The surface covered by this nanobody lies on an archaeal plasmid stabilization protein and takes in a strand near the start of the chain, parts of other strands and helices, and a short loop.

Target sequence: MKTVKVVLSPEAEEAYKELNKKAKNSKAEKAILNSINKKTELIKENIHYGNPIPKKLIPKEYKEKYGITNLFRVKLSHYWRMLYSLVDGETKIEILAFVLDIVDHPDYNKKFGYKKK

Starting nanobody: EVQLVESGGGLVQPGRSLTLSCAASGFTVSNAMIGWYRQAPGKQRELVALIFGGFIKYADSVKGRFTISRDNAKNSIYLQMNSLRPEDTALYYCAKRTLSTIGEDEDAAYYWGQGTQVTVSS

All structures and effects described here are computed, and none has been confirmed by experiment. Residues are numbered sequentially along each chain, without an antibody numbering scheme. Mutations are always in the binder, and each variant is compared with the baseline, the best design so far, beginning with the starting nanobody.

Q: Binder Lys57 in CDR2 only grazes target Glu11. Binder Ile102 in CDR3 makes a backbone hydrogen bond with target Val6 and rests against Val6, Leu8, Tyr16 and Thr40. What effect do K57Y and I102H have on affinity?

A: Predicted affinity decreases, and the baseline stands. The variant has no reliable modelled placement, so its contacts are unknown. A polar histidine ring may suit the largely hydrophobic patch poorly, though K57Y could also contribute.

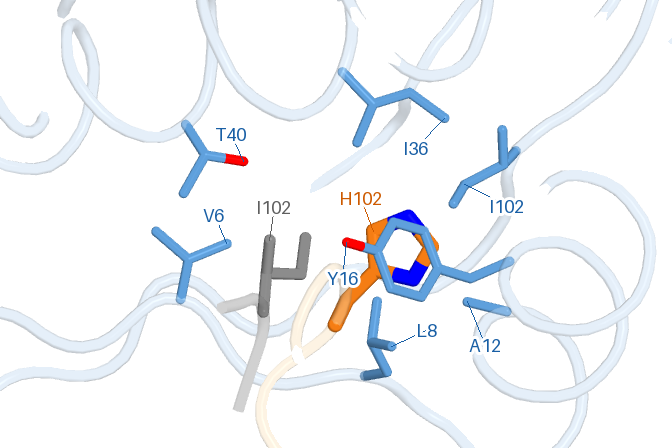
I102H overlaid on the baseline pose near target Val6, Leu8, Tyr16 and Thr40, with the old side chain gray, the new one orange and target residues blue. Throughout, dashed lines are the polar contacts of just the one model drawn; the text counts only contacts that most of the models share.

Q: Binder Leu50 touches target Pro10, and binder Arg97 forms a salt bridge with target Glu13. Is binding diminished in the variant with L50R and R97F?

A: No, predicted binding is about the same, and the baseline is kept. Neither new side chain holds a steady contact. The binder shifts, losing contacts with target Gly89 and Val87 and a backbone bond to Tyr66, while its Leu99 reaches target Phe98. The salt bridge seems dispensable in this arrangement.

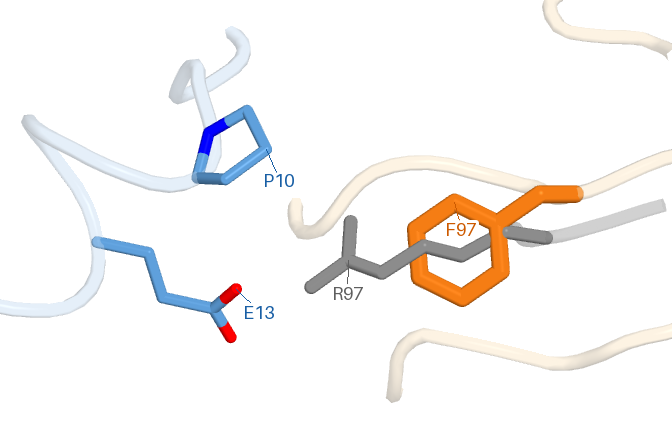
R97F beside target Pro10 and Glu13.

Q: How is binding affected by L50V and R97N, at the same positions facing target Pro10 and Glu13?

A: Negatively, and by a large predicted margin, so both are discarded. No dependable pose emerges. Shorter side chains may leave this surface poorly covered, but losing the original contacts cannot be the whole explanation, since the previous variant loses them too.

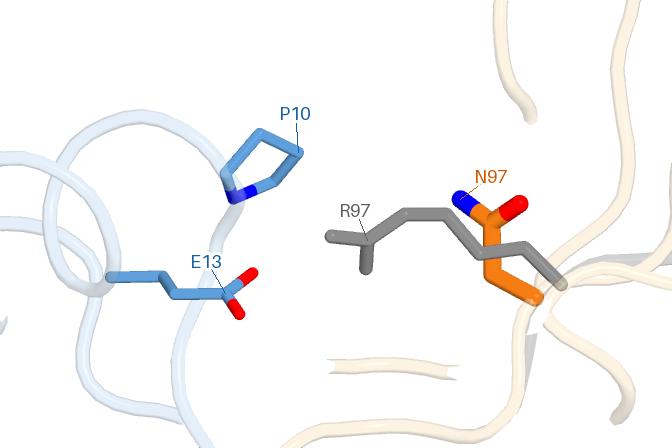
R97N beside target Pro10 and Glu13.

Q: Binder Ile34 has no lasting target contact, and binder Gly54 brushes target Tyr66 and Gly67. Does the variant with I34M and G54L retain, exceed or fall short of baseline binding?

A: It is predicted to retain it, and the baseline is unchanged. Met34 stays out of the interface and Leu54 only brushes the same residues, so the added bulk probably buries little.

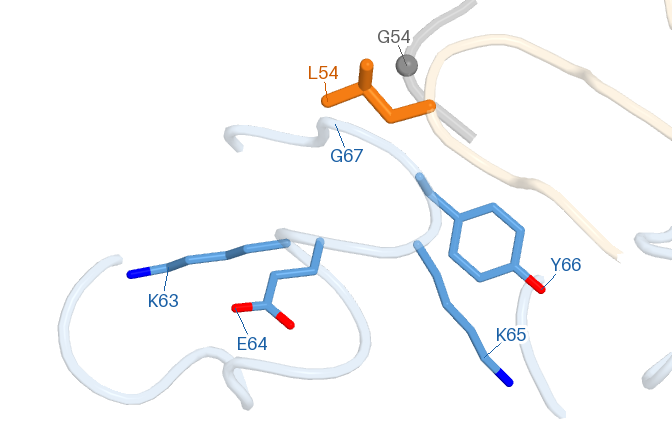
G54L near target Lys65, Tyr66 and Gly67.

Q: Binder Asn31 in CDR1 lies against target Gly89 and hydrogen bonds to its backbone, while binder Arg97 pairs with target Glu13. Do N31L and R97S make the association less stable?

A: Yes, the modelled association is less stable, and neither mutation is kept. The variant cannot be placed with confidence. Leucine's side chain cannot hydrogen bond and serine has no charge, so giving up polar contacts at separate sites may be the cost.

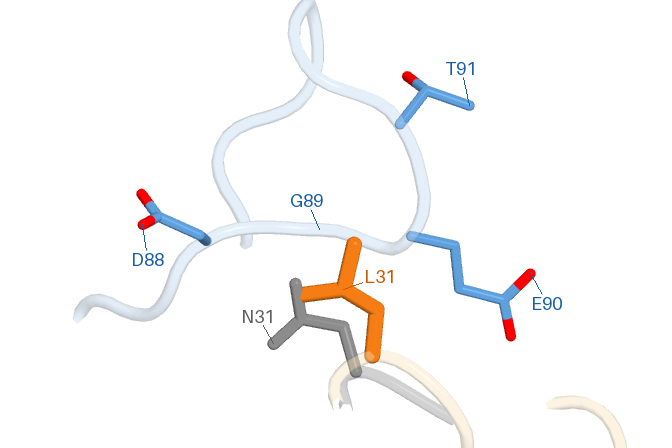
N31L overlaid on the baseline pose near target Asp88, Gly89 and Glu90.

Q: Binder Phe55 sits against target Pro10, Tyr66 and Phe98, with a backbone bond to Tyr66. Binder Ile56 skims target Lys65 and Tyr66. What do F55M and I56N do to affinity?

A: They have no discernible effect on predicted affinity and are not adopted. Met55 keeps only the Tyr66 interactions, while Asn56 adds a backbone bond to target Lys65. That bond may offset thinner packing, which extends to contacts lost elsewhere with target Leu8, Val87 and Phe98.

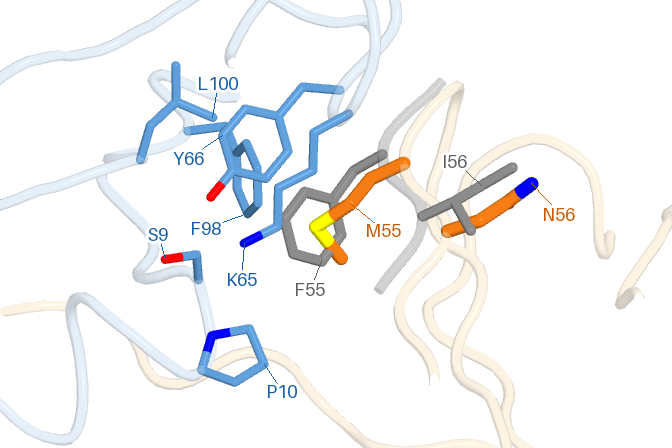
F55M and I56N with target Pro10, Lys65, Tyr66 and Phe98.

Q: Binder Ser100 touches target Leu8 and Glu13, bonding to Leu8 backbone to backbone and hydrogen bonding to Glu13. Binder Ile102 occupies the hydrophobic patch around target Val6. Do S100T and I102N diminish binding?

A: Yes, predicted binding is greatly diminished, and the baseline stands. There is no trustworthy pose to inspect. Threonine preserves serine's hydroxyl, so the polar amide at 102 is the likelier cause, although the two are not tested separately.

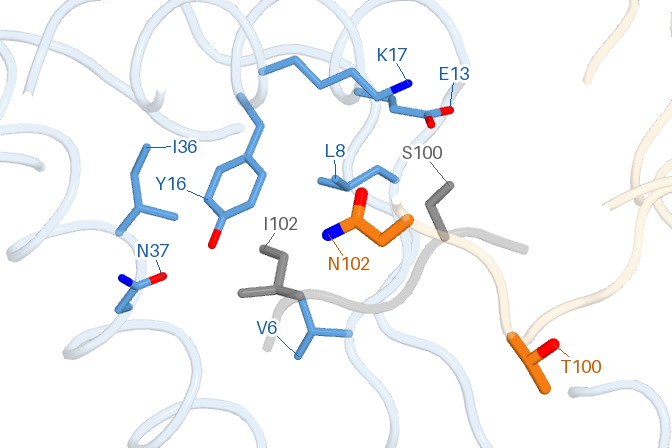
I102N and S100T overlaid on the baseline pose near target Val6, Leu8, Glu13 and Tyr16.

Q: Binder Ile56 scarcely meets target Lys65 and Tyr66, and binder Ala109 has no steady partner. How is binding affected by I56T and A109L?

A: Hardly at all in the prediction, so the baseline stays. Thr56 hydrogen bonds to the backbone of target Lys65, Leu109 finds no partner, and binder Ile102 loses its packing with target Val6. The gain and loss may cancel.

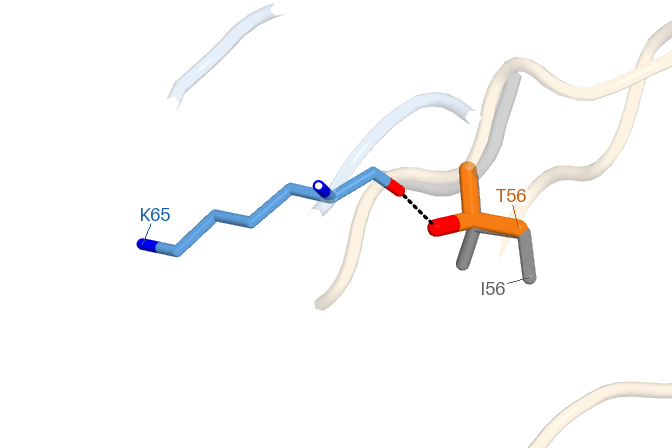
I56T beside target Lys65.

Q: Binder Asn31 bonds to the backbone of target Gly89, and binder Thr101 lightly touches target Val6 and Val7. With N31K and T101V, does binding match, exceed or fall short of the baseline?

A: Predicted binding exceeds it, and this variant becomes the baseline. Lys31 lies against target Glu90, and Val101 against target Lys5 and Val7. Lysine plausibly suits the acidic loop, while valine favors strand geometry and offers a nonpolar face. Either may outweigh the loss of binder Ile102's contact with target Tyr16 and binder Asp107's salt bridge to target Lys17.

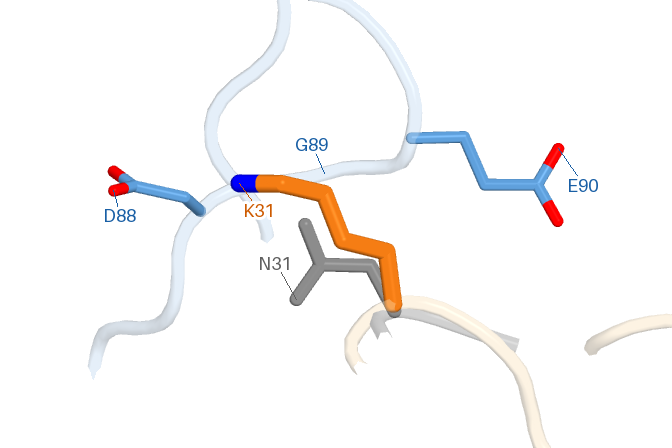
N31K with target Asp88, Gly89 and Glu90.

Q: Binder Phe55 covers target Pro10, Tyr66 and Phe98, binder Ile56 skims target Lys65 and Tyr66, and binder Ile102 meets target Val6, Leu8 and Thr40. Do F55N, I56G and I102E destabilize the association?

A: Yes, it is predicted to be far less stable, and the variant is dropped. Its pose is uncertain. All three mutations remove hydrophobic side chains, and burying glutamate's charge at 102 would probably be especially costly.

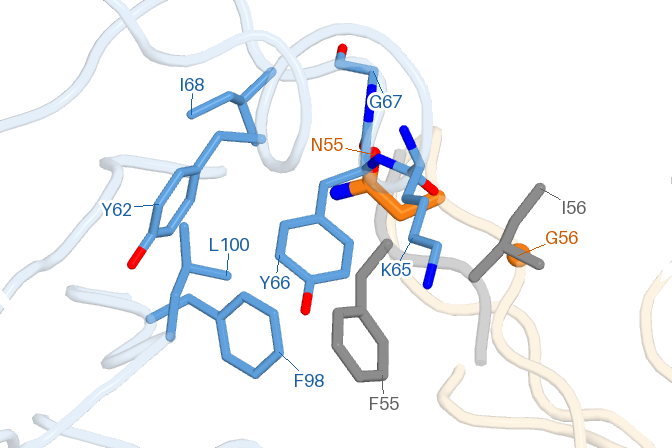
F55N and I56G overlaid on the baseline pose near target Lys65, Tyr66 and Phe98.

Q: Binder Leu99 rests on target Val7, and binder Ile102 on target Val6, Leu8 and Thr40. What is the effect of L99F and I102T on affinity?

A: Computed affinity decreases sharply, leaving the baseline in place. No convincing pose is found. Threonine is branched like isoleucine but smaller and more polar, so it may fill the patch badly. The larger ring at 99 could also interfere.

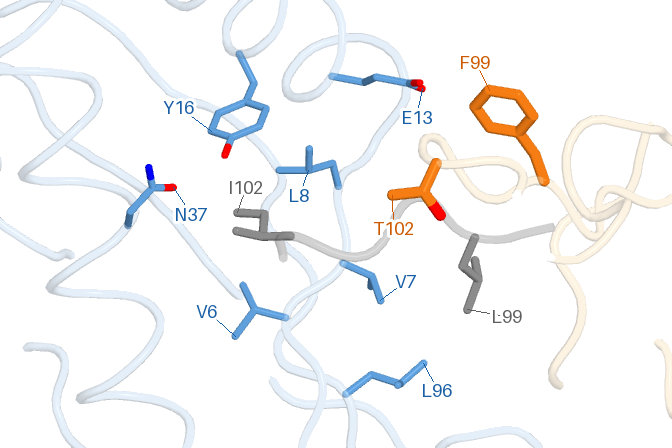
I102T and L99F overlaid on the baseline pose near target Val6, Val7 and Leu8.

Q: Binder Gly53 and Asp105 have no steady target contacts. Binder Ser100 bonds to the backbone of target Leu8 and to Glu13. Is binding diminished by G53R, S100I and D105P?

A: No, predicted binding is enhanced, and all three enter the baseline. Ile100 gives up the Glu13 hydrogen bond but keeps the backbone bond and packs against target Leu8 and Glu13. Arg53 reaches target Tyr66, while Pro105 has no partner. Target Lys65 gains a backbone bond with binder Gly54 and packing from binder Phe55. Broader packing by both loops is a likely reason, though no single mutation can take the credit.

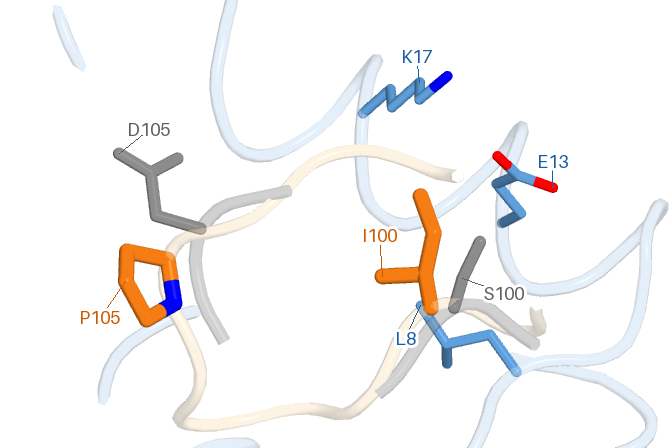
S100I and D105P with target Leu8, Glu13 and Lys17.

Q: Binder Leu99 touches target Val7, and binder Ile102 fills its patch while bonding to the backbone of target Val6. How do L99P and I102P affect binding?

A: Negatively, according to the prediction, and neither is kept. The prolines preserve the packing, binder Pro102 and Ile100 reach target Tyr16, and binder Gly103 bonds to target Tyr16 and Asn37. However, the Val6 backbone bond disappears. Proline has no amide hydrogen to donate, so weaker pairing with the target strand probably outweighs those gains.

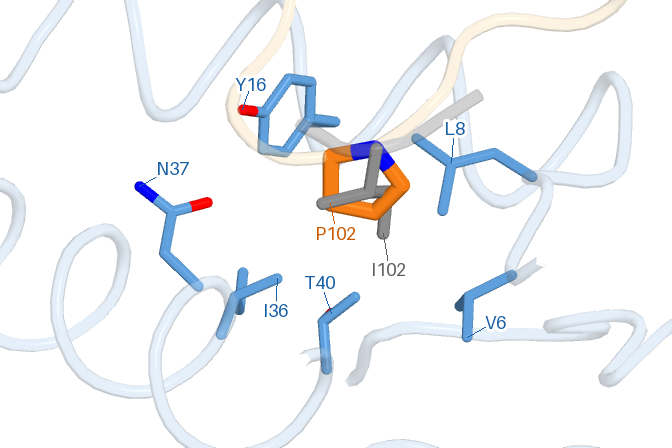
I102P among target Val6, Leu8, Tyr16 and Thr40.

Q: Binder Lys96 forms a salt bridge with target Glu90, and binder Ile102 contacts target Val6, Leu8 and Thr40. Does the variant with K96N and I102W retain, exceed or fall short of baseline binding?

A: It is predicted to fall short and is set aside. Trp102 keeps the old contacts, adds target Tyr16, Ile36 and Asn37, and hydrogen bonds to Asn37 and Thr40. Yet the salt bridge is gone, and binder Ile100 no longer packs against target Leu8. The missing charge, crowding by the large ring, or both may be responsible.

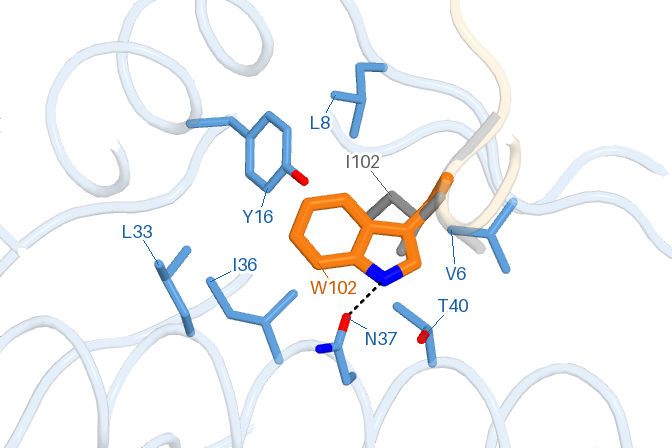
I102W among target Val6, Tyr16, Ile36, Asn37 and Thr40.

Q: Binder Phe52 leans on target Phe98, and binder Ile102 on target Val6, Leu8 and Thr40. Do F52L and I102L make the association less stable?

A: No, the modelled association becomes more stable, and both join the baseline. Leu52 touches target Pro10 as well as Phe98. Leu102 keeps the packing and backbone bond and adds target Tyr16, while binder Lys31 bonds to the backbone of target Gly89. Leucine's shape may fit one or both sites more closely while keeping them nonpolar.

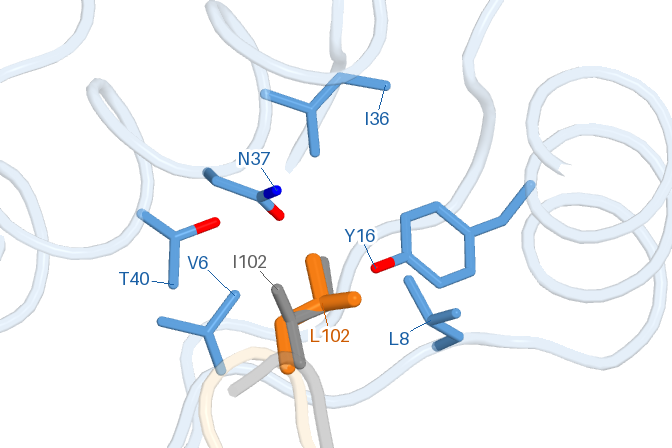
I102L among target Val6, Leu8, Tyr16 and Thr40.

Q: Binder Phe55 now contacts target Pro10, Glu11, Lys65 and Tyr66, with a backbone bond to Lys65. Binder Leu99 still meets target Val7. What effect do F55Y and L99P have on affinity?

A: Predicted affinity decreases, so the baseline holds. Both positions keep their contacts, which therefore do not explain the result. Binder Arg97 comes close to the like-charged target Lys17, and this repulsion, or proline's constraint on the backbone, may contribute.

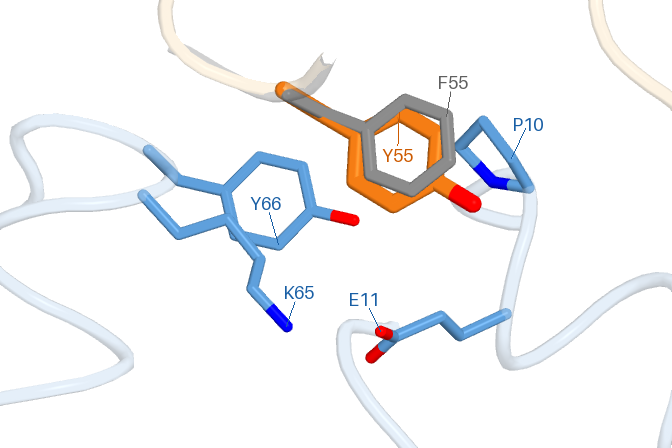
F55Y with target Pro10, Glu11, Lys65 and Tyr66.

Q: Binder Leu52 touches target Pro10 and Phe98. Binder Leu102 sits in the hydrophobic patch, bonded to the backbone of target Val6. Is binding diminished by L52F and L102P?

A: Yes, computed binding is diminished, and the leucines stay. Phe52 adds target Tyr66, and Pro102 keeps the packing but loses the backbone bond. Binder Val101 also leaves target Lys5, although contacts form elsewhere with target Tyr16, Asn20 and Glu90. As with I102P, disturbed strand pairing is a plausible cause.

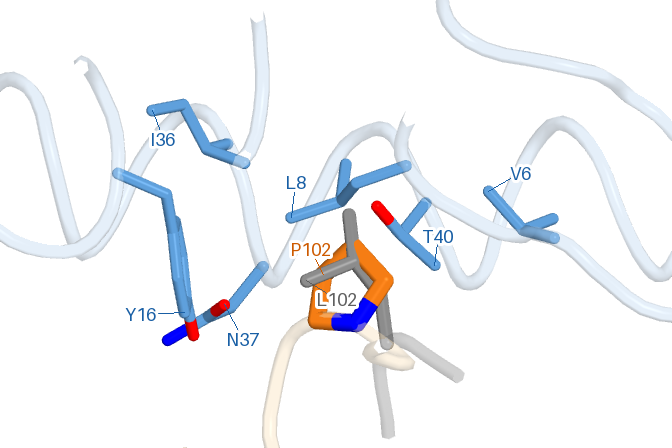
L102P among target Val6, Leu8, Tyr16 and Thr40.

Q: Binder Arg53 lies against target Tyr66 and Val87, binder Gly54 bonds to the backbone of target Lys65, and binder Leu102 meets target Val6, Leu8, Tyr16 and Thr40. How is binding affected by R53Q, G54D and L102Y?

A: Very negatively in the prediction, so none is kept. The pose shifts. Gln53 trades target Tyr66 for a bond to Asp88, Asp54 turns to target Thr69, and CDR2 loses its backbone bonds to Lys65. Tyr102 reaches target Ile36 and Asn37 but leaves Leu8. The new contacts apparently fail to make up for the disturbed fit of both loops.

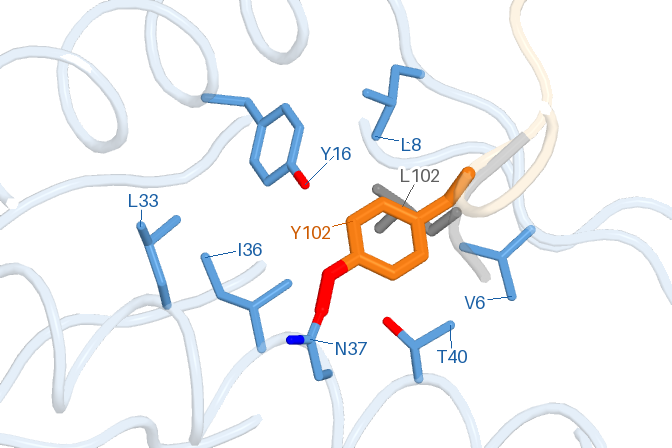
L102Y among target Val6, Leu8, Tyr16, Ile36 and Asn37.

Q: Binder Gly54 bonds to target Lys65, binder Arg97 pairs with target Glu13, and binder Ile100 lies along target Leu8 and Glu13. With G54D, R97P and I100N, does binding match, exceed or fall short of the baseline?

A: Predicted binding falls far short, and the variant is rejected. Its placement is too uncertain to read contacts from. Proline cannot form the salt bridge, asparagine offers less nonpolar surface, and aspartate may hinder CDR2's close approach, but their shares cannot be separated.

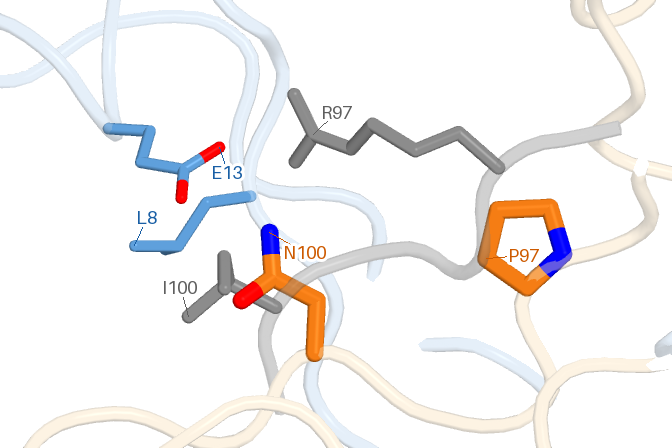
I100N and R97P with target Leu8 and Glu13.

The best design overall is the baseline established by F52L and I102L, which also carries N31K, G53R, S100I, T101V and D105P. It is predicted to bind far better than the starting nanobody, and its interface is modelled with confidence.

Final nanobody: EVQLVESGGGLVQPGRSLTLSCAASGFTVSKAMIGWYRQAPGKQRELVALILRGFIKYADSVKGRFTISRDNAKNSIYLQMNSLRPEDTALYYCAKRTLIVLGEPEDAAYYWGQGTQVTVSS

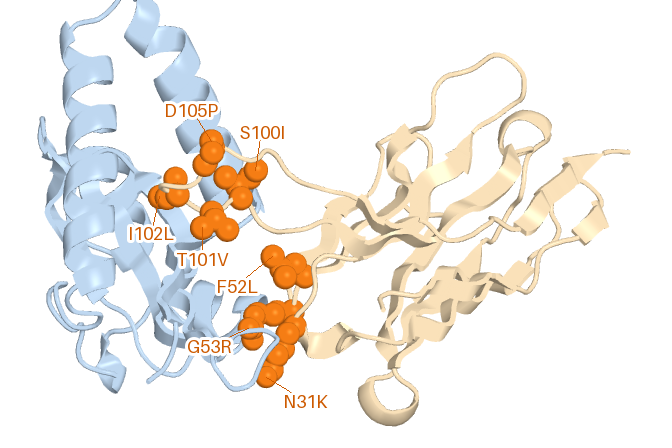
The whole final complex, with the target pale blue, the binder pale orange and side chains that differ from the start as orange spheres.

The predictions favor a binder whose CDR3 runs along the target strand from Lys5 to Leu8, with backbone bonds from binder positions 100 and 102 to target Leu8 and Val6. Aliphatic side chains suit this stretch, as in binder Leu99, Ile100, Val101 and Leu102. Position 102 appears to need leucine or isoleucine against target Val6, Leu8, Tyr16 and Thr40. Every variant with a polar, charged or aromatic residue or proline there is predicted to bind worse, though each also carries other mutations.

In CDR2, the favored arrangement places binder Leu52 on target Pro10 and Phe98, binder Arg53 on target Tyr66 and Val87, and binder Gly54 and Phe55 against the backbone of target Lys65, with the ring reaching Pro10 and Tyr66. At the edges, binder Lys96 and Arg97 complement target Glu90 and Glu13, although the latter pairing is not always required, and binder Lys31 meets target Gly89. The predictions argue against proline at binder positions 99 and 102, aspartate at 54, and extra contacts gained at the expense of backbone pairing.